User: What surface does this antibody Fv cover on its target, an ArsR-family DNA-binding transcriptional regulator from Micrococcales?

Target: MIWSQSGKTREIDLQVRTLAHPGRSELRLDAVLSALSDPVRRQIVSQLADVPGEQACSAFQLPVSKSTSTHHFRVLREAGVIEQHYRGTAILNSLRAADLEAQFPGLLRAVLQAAIKEASATATAARPQAGQLNAEV

Starting Fv: VH: EVQLVESGGGLVKPGGSLRLSCAASGYNPYPPQFHWVRQAPGKGLEWIGYISPTNGSTHYNEKFKTRFTISVDKAKNSAYLQMNSLRAEDTAVYYCTRAIGFFRVFLYWGQGTLVTVSS VL: DIQMTQSPSSLSASVGDRVTITCRASEDIDGYLAWYQQKPGKVPKLLIYDASTLETGVPSRFSGTGSGTDYTLTISSLQPEDVATYFCQQAPNYLFTFGQGTKLEIK

Computed backbone of the complex, before any changes:
């Protein structure tokens, strides 16, 4: 839906296409857990959690195609894990950490902690084999 | 298993410069911040600053920001601490640490590299 | 900058004692506080984050409490291997500050 600024409604900025987001009270545990069950989506969330502020989709180096990346961002947005909005042609992403903490205390922290530990363990286990045979220096 | 290896420490004269390196090993899809923390012999921990590899932003303890510079080479998964105008009180073990920014904690620590500033 | 003041600076206790170390922030840090243990000759190790959450592998005799400006690390029954210097740490807006440390020794 596109709104005109000539009507001067402050609830909707019609100069920019809007993206649908669930409200804080509409966040569902099933949707949030499903959104966080994918390692690429956890990588997106972890990067957003690393520093304050918004990040453009172009700031992510993900191990999937651009079309697959777009799908992952949409899944996170529709679950209410991230917020997206347009700035010009770019989509800016931010983590809905306060909303997630209000509805599911401690959940996001536990998931991020587990994901980081799991990724570190996987990287360590793979390195000795690859380094010896594939001339990893 | 070691995930962080500091290097470049050694003896340097007052007024000199030294560049420390921190190599992070292994693939990590969650690139946490690189931090530098030092500990003078028999003293406490002192945070120097960090760089986020995501956007290159840096933050420094005010005490160091005129003399110390942190940089990152994402391709080498490495961070650097450039120290200039060194003084005797800069003698310390320098740790590279990785922080999970959301939790604001130092989870991974290297073994440290000793810098001695002496005539 | 937020200042972190630990008390006491040093502490001597017997095996089995309950040990309490406090950390006071110069302003409200809303529970974003971590505790580290540094054994002699070793690198620091995270014990507790978010004021009260135990890091994986940390013995259950360690606990953290507190809110606002006042935080406490408790060892319920001191063990010989707990000889270390303990540091608190906070990081408002990604500016990190350590307390000055508390040296813990066995009598």
């Amino acid at each position: 839906m596109i709104w005109s600024q000539s009507g001067k409604t402050r609830e909707i900025d019609l100069q920019v296409r809007t993206l649908a987001h669930p409200g804080r009270s509409e966040l569902r545990l099933d949707a949030v857990l499903s959104a966080l069950s994918d390692p690429v989506r956890r990588q997106i969330v972890s990067q957003l959690a690393d520093v304050p502020g918004e990040q453009a989709c172009s700031a992510f180096q993900l191990p999937v195609s651009k079309s697959t990346s777009t799908h992952h961002f949409r899944v996170l947005r529709e679950a209410g894990v991230i917020e997206q909005h347009y700035r010009g042609t770019a989509i800016l992403n931010s983590l809905r950490a306060a909303d997630l903490e209000a509805q599911f205390p401690g959940l996001l922290r536990a998931v991020l902690q587990a994901a980081i530990k799991e990724a570190s363990a996987t990287a360590t286990a793979a390195r000795p084999q690859a380094g010896q045979l594939n001339a990893e220096v | 298993e070691v995930q962080l290896v500091e290097s470049g420490g050694g003896l340097v004269k007052p007024g000199g410069s030294l560049r420390l390196s921190c190599a992070a090993s292994g693939y990590n899809p969650y690139p946490p911040q690189f931090h530098w923390v030092r500990q003078a012999p028999g003293k406490g921990l002192e945070w120097i600053g960090y760089i986020s590899p995501t956007n290159g932003s840096t933050h420094y303890n005010e005490k160091f920001k005129t003399r110390f510079t942190i940089s990152v080479d994402k391709a080498k998964n490495s961070a650097y601490l450039q120290m200039n105008s060194l003084r005797a009180e800069d003698t310390a073990v320098y740790y590279c640490t990785r922080a999970i920014g959301f939790f604001r904690v130092f989870l991974y620590w290297g073994q440290g590299t000793l810098v001695t500033v002496s005539s | 900058d937020i200042q972190m003041t630990q008390s006491p600076s040093s502490l001597s206790a017997s095996v089995g004692d309950r040990v309490t170390i406090t950390c006071r922030a110069s302003e409200d840090i809303d529970g974003y506080l971590a505790w580290y243990q540094q054994k002699p000759g070793k690198v620091p190790k995270l014990l507790i984050y978010d004021a009260s959450t135990l890091e994986t592998g940390v013995p259950s005799r360690f606990s953290g409490t507190g809110s606002g400006t006042d935080y406490t690390l408790t060892i319920s029954s001191l063990q010989p291997e707990d000889v270390a210097t303990y540091f608190c740490q906070q990081a408002p807006n990604y500016l990190f500050t350590f307390g000055q440390g508390t040296k813990l020794e066995i009598k």

Advisor: It covers the target's helical stretches from Q43 to D50 and from L108 to A119, plus the loop residues V51 and P52. Numbering is sequential along each chain, and antibody residues are marked heavy or light. All structures and outcomes here are computed predictions, not laboratory measurements.

User: As a first step, would you expect heavy Y27W/light E55L to destabilise the complex?

Advisor: Yes, it is predicted to be less stable, so the parent sequence stays. Heavy Y27 only grazes target A123, and light E55 has no steady contact. The variant cannot be placed reliably on the target, leaving the cause unclear.

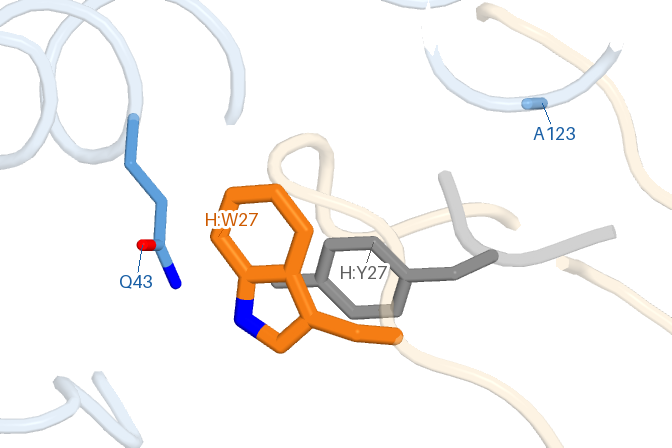
Heavy Y27W near target Q43 and A123, with the old side chain gray, the new one orange and target residues blue. In every panel, a dashed line is a polar contact in that particular model; the text goes by what most predictions agree on, which may be fewer bonds.

User: How would binding shift with heavy P32H/V105I?

Advisor: It is predicted to strengthen greatly, and both replacements enter the parent sequence. Neither position contacts the target steadily before or after, while the antibody shifts and light Y32 loses its hydrogen bond to target R109. These contacts do not explain the gain, though removing a proline might let CDR-H1 settle differently.

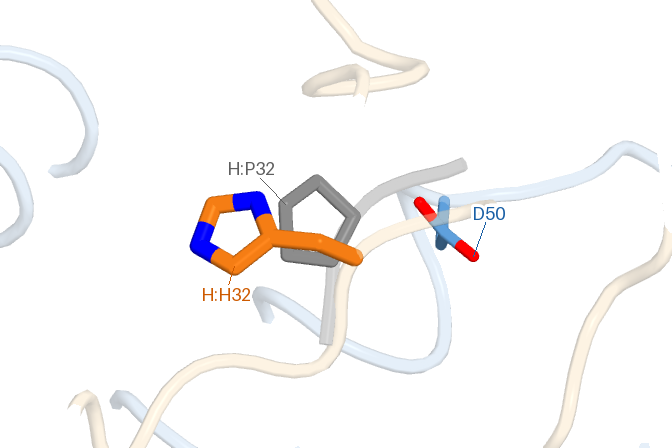
Heavy P32H near target D50.

User: Does heavy Y30F/heavy R98N/light Y32F make this a weaker binder?

Advisor: Yes, far weaker in the prediction, so it is dropped. Heavy Y30 rests against target S46, A115, I116 and A119, whereas phenylalanine keeps only A115 and I116 as the antibody moves. Light position 32 loses its faint touch on target R109, and heavy 98 has no steady contact either way. The missing tyrosine hydroxyls may matter, but no replacement is isolated.

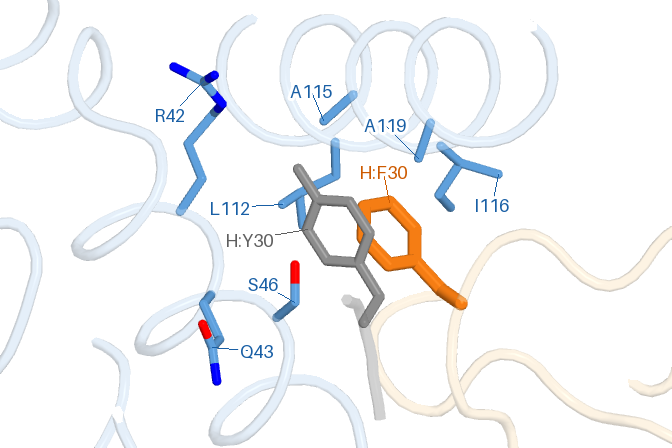
Heavy Y30F among target R42, Q43, S46, L112, A115, I116 and A119.

User: What would you expect heavy T54I/A99G/I100G to do to binding strength, if anything?

Advisor: Probably weaken it, so the parent sequence stands. At heavy 54, isoleucine adds target V51 and Q55 to the existing Q47 contact, while heavy 99 still just brushes target D50. Glycine at heavy 100 gives up the packing on target I116, the pose changes, and heavy Q33 stops packing on target D50. Losing that hydrophobic contact with I116 plausibly outweighs the additions.

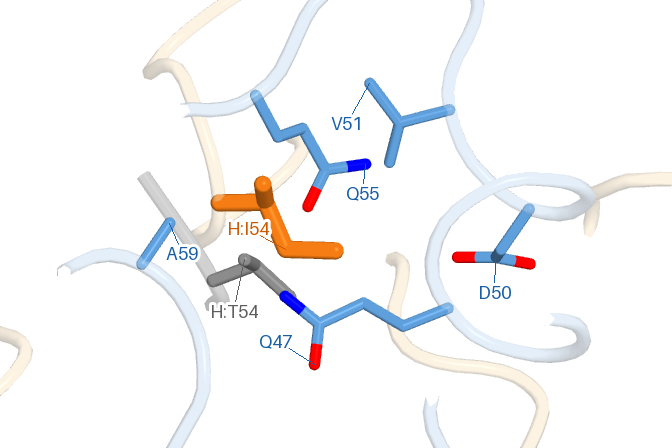
Heavy T54I with target Q47, D50, V51, Q55 and A59.

User: Should light A91G go into an affinity-maturation round?

Advisor: It is optional, since predicted binding is about the same, and it is not carried forward. Neither residue contacts the target steadily. Elsewhere, light D50 gains a hydrogen bond to target Q113 and light T56 meets target A121, without evident benefit.

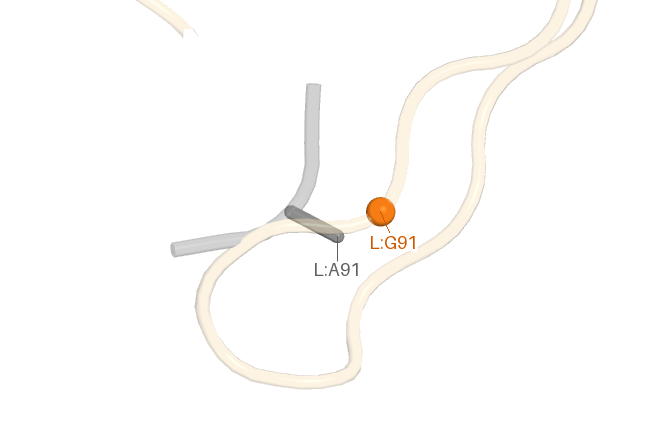
Light A91G, with no target residue close enough to draw.

User: Characterise the binding outcome of heavy P29L/G101T.

Advisor: Severely impaired binding is predicted, and the pair is discarded. Heavy 29 packs on target A119 either way. Heavy G101 hydrogen-bonds through its backbone to target D50, and threonine bonds to that residue's backbone. However, the antibody shifts: heavy F102 leaves target R109 and L112 and picks up A97, while heavy F103 leaves target Q113. A branched side chain at 101 may dislodge these neighbouring rings.

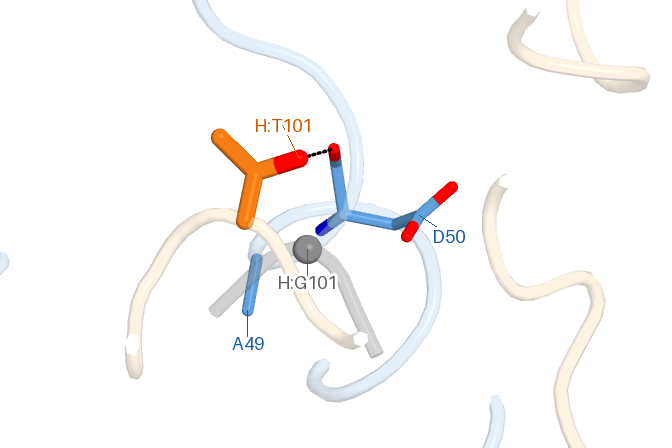
Heavy G101T beside target A49 and D50.

User: Would you expect heavy P31V to destabilise the complex?

Advisor: No, the complex is likely stabilised, and valine joins the parent sequence. Neither residue makes a steady target contact, so the interface offers no direct explanation. Releasing proline's backbone constraint may help CDR-H1 fit.

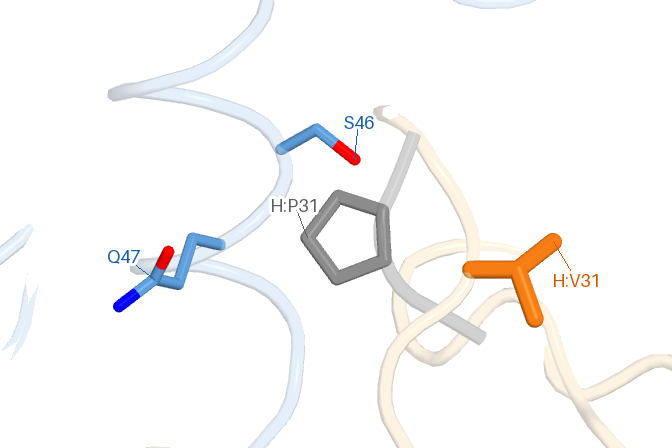
Heavy P31V near target S46 and Q47.

User: How would binding shift if the antibody took on heavy P29Q/P53I?

Advisor: It would probably strengthen, and both are kept. Heavy P29, by now resting on target Q43, becomes a glutamine that hydrogen-bonds to the backbone of target P39. Heavy 53 has no steady contact in either form. New hydrogen bonds link heavy E1, Y30 and Y50 to target A123, R42 and D50, respectively. Meanwhile, heavy Y27 and G101 lose their bonds to target Q43 and D50, and heavy T54 stops packing on target Q47. Glutamine's amide may anchor the loop, though this step cannot separate the replacements.

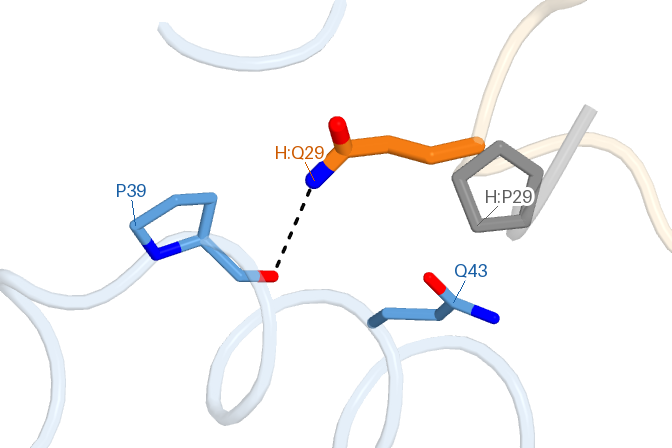
Heavy P29Q with target P39 and Q43.

User: Does heavy N28D/A99G/R104K make it a weaker binder?

Advisor: No, it is predicted to be a stronger one, and all three pass into the parent sequence. Heavy 28 still skims target A119 and S120, and the other two lack steady contacts. The effect looks indirect: heavy Y30 gains packing on target Q43 and a backbone hydrogen bond to S46, and heavy T54 reaches target F60. Some contacts with target D50 and Q113 disappear. Heavy A99G also appeared in an unfavourable combination, so its own contribution is unknown.

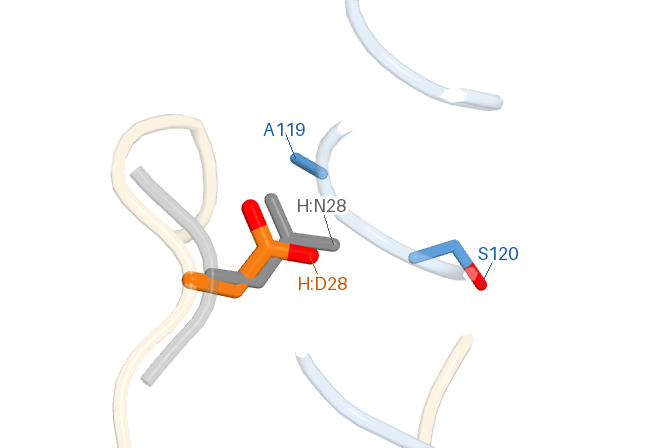
Heavy N28D near target A119 and S120.

User: What would you expect from heavy Y27T/Y30H/Y108D?

Advisor: Much weaker predicted binding, so none is kept. Heavy Y30 bridges both target helices, hydrogen-bonding to R42 and S46 and packing on Q43, A115, I116 and A119. Histidine retains only A115. Heavy 27 and 108 lose their glancing contacts, the antibody moves, and heavy Q29 lets go of target P39. As with phenylalanine earlier, the ring at 30 may lack tyrosine's combination of reach and hydroxyl, though the other replacements could contribute.

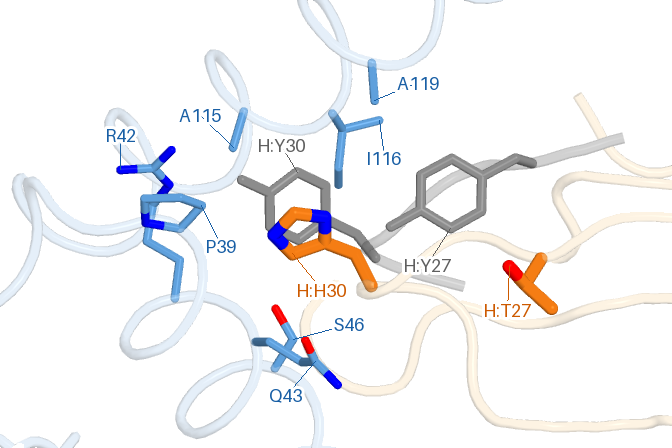
Heavy Y30H and Y27T with target P39, R42, Q43, S46, A115, I116 and A119.

User: Should heavy Q29F go into affinity maturation?

Advisor: No, it is predicted to undermine binding badly, and glutamine stays. Phenylalanine lies against target P39 and Q43 but cannot supply the side-chain hydrogen bond to the P39 backbone. Heavy Y30 also loses its Q43 packing and S46 bond. This lone replacement suggests that a polar anchor serves better here than hydrophobic bulk.

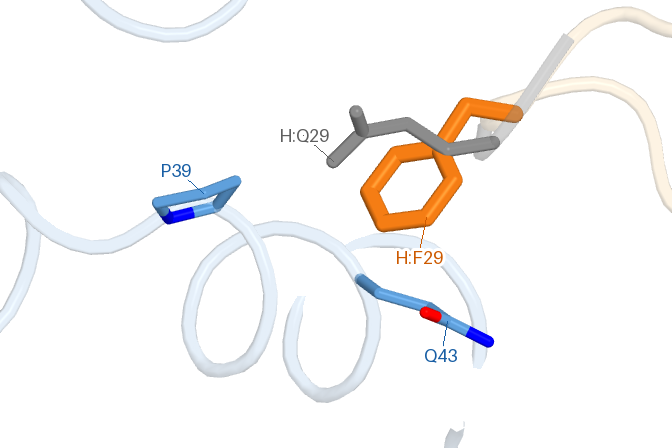
Heavy Q29F against target P39 and Q43.

User: Characterise the outcome of heavy H59N.

Advisor: Strongly impaired binding, by prediction, leaving the parent sequence unchanged. The histidine ring sits against target P52, while the smaller asparagine makes no steady contact. The antibody repositions, and heavy Q29 and Y30 lose their hydrogen bonds to target P39 and R42. The ring-on-proline contact therefore seems to help hold the whole orientation.

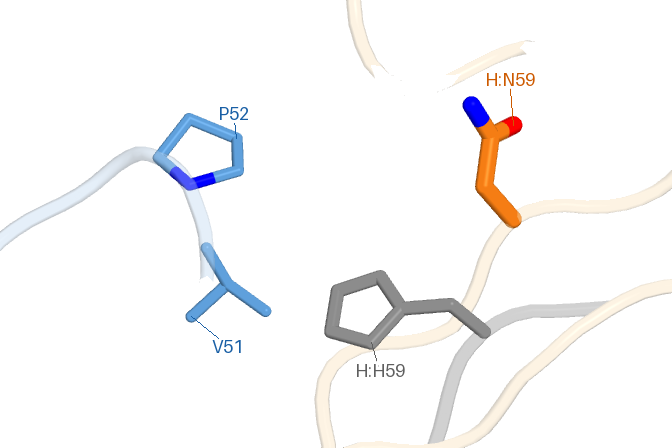
Heavy H59N near target V51 and P52.

User: Would you expect heavy Q29L/heavy G101E/light T53I to destabilise the complex?

Advisor: Yes, it is likely destabilised severely, so these are set aside. Leucine at heavy 29 trades the bond to target P39 for packing on Q43. Heavy G101, whose backbone again bonds to target D50 in the parent sequence, becomes a glutamate pressed against target A49 and D50, bringing like charges together. Light 53 keeps its contact with target Q113, while heavy Y30 loses its bonds to target R42 and S46. Repulsion, crowding and the lost anchor could all contribute.

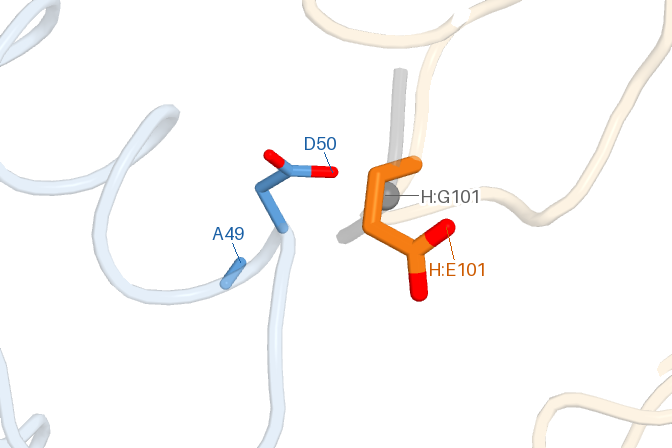
Heavy G101E beside target A49 and D50.

User: How would binding shift with heavy Y50R/light Y94I?

Advisor: It would likely weaken sharply, so both tyrosines remain. Heavy Y50 hydrogen-bonds to the backbone of target D50, whereas arginine hardly reaches D50 or V51 and forms no salt bridge. Light Y94 bonds to the backbone of target A49 and covers A49 through P52, but isoleucine keeps only P52. The antibody also shifts. This end of the helix seems to suit rings that can bond to exposed backbone.

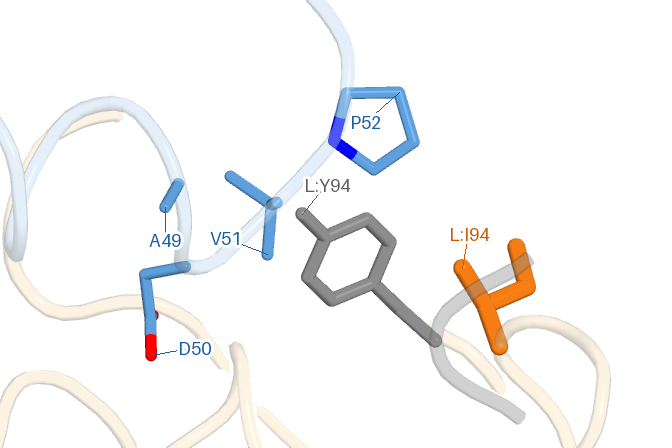
Light Y94I with target A49, D50, V51 and P52.

User: Does heavy Y50T/light Y49D make it a weaker binder?

Advisor: Yes, it is predicted to be far weaker and is not adopted. In the parent sequence, heavy Y50 bonds to target D50 and light Y49 packs on target Q113. Shorter side chains might reach neither, but the variant has no dependable pose, so its contacts are unknown.

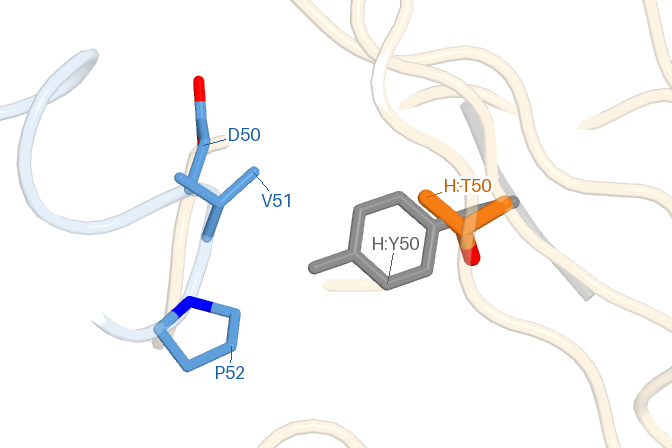
Heavy Y50T near target D50, V51 and P52, with the variant overlaid on the parent sequence's pose.

User: Which design comes out best overall?

Advisor: The one carrying heavy N28D/P29Q/P31V/P32H/P53I/A99G/R104K/V105I, with the light chain unchanged. It is predicted to bind far better than the starting Fv, with a confidently modelled interface.

Final Fv: VH: EVQLVESGGGLVKPGGSLRLSCAASGYDQYVHQFHWVRQAPGKGLEWIGYISITNGSTHYNEKFKTRFTISVDKAKNSAYLQMNSLRAEDTAVYYCTRGIGFFKIFLYWGQGTLVTVSS VL: DIQMTQSPSSLSASVGDRVTITCRASEDIDGYLAWYQQKPGKVPKLLIYDASTLETGVPSRFSGTGSGTDYTLTISSLQPEDVATYFCQQAPNYLFTFGQGTKLEIK

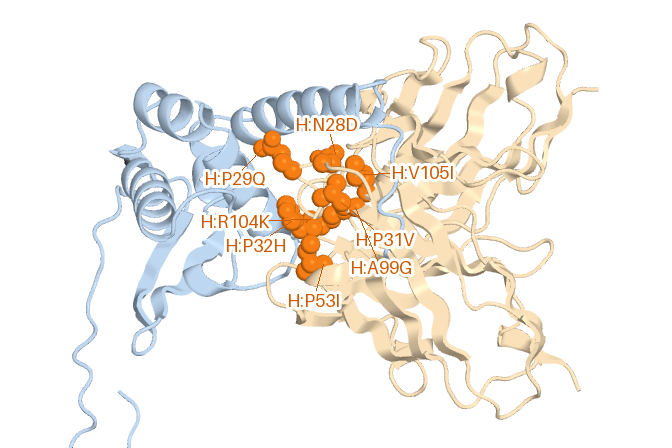
The whole final complex, with the target pale blue, the antibody pale orange and side chains that differ from the start as orange spheres.

User: What does this target want from a binder?

Advisor: The predictions favour tyrosine at heavy 30 to bridge the helices, with glutamine at heavy 29 bonding to the backbone of target P39. Around target A49 to P52, they favour tyrosines at heavy 50 and light 94, histidine at heavy 59 and glycine at heavy 101. The target's L108 to I116 stretch takes hydrophobic side chains from heavy I100, F102 and F103, while light Y32 and light D50 offer target R109 a hydrogen bond and a salt bridge.

Replacing prolines in CDR-H1 can help, although only heavy P31V shows this alone. The clearest things to avoid are phenylalanine at heavy 29 and asparagine at heavy 59. Combined replacements also argue against changing the interface tyrosines, stripping the side chain from heavy 100, or putting bulk or negative charge at heavy 101 beside target D50.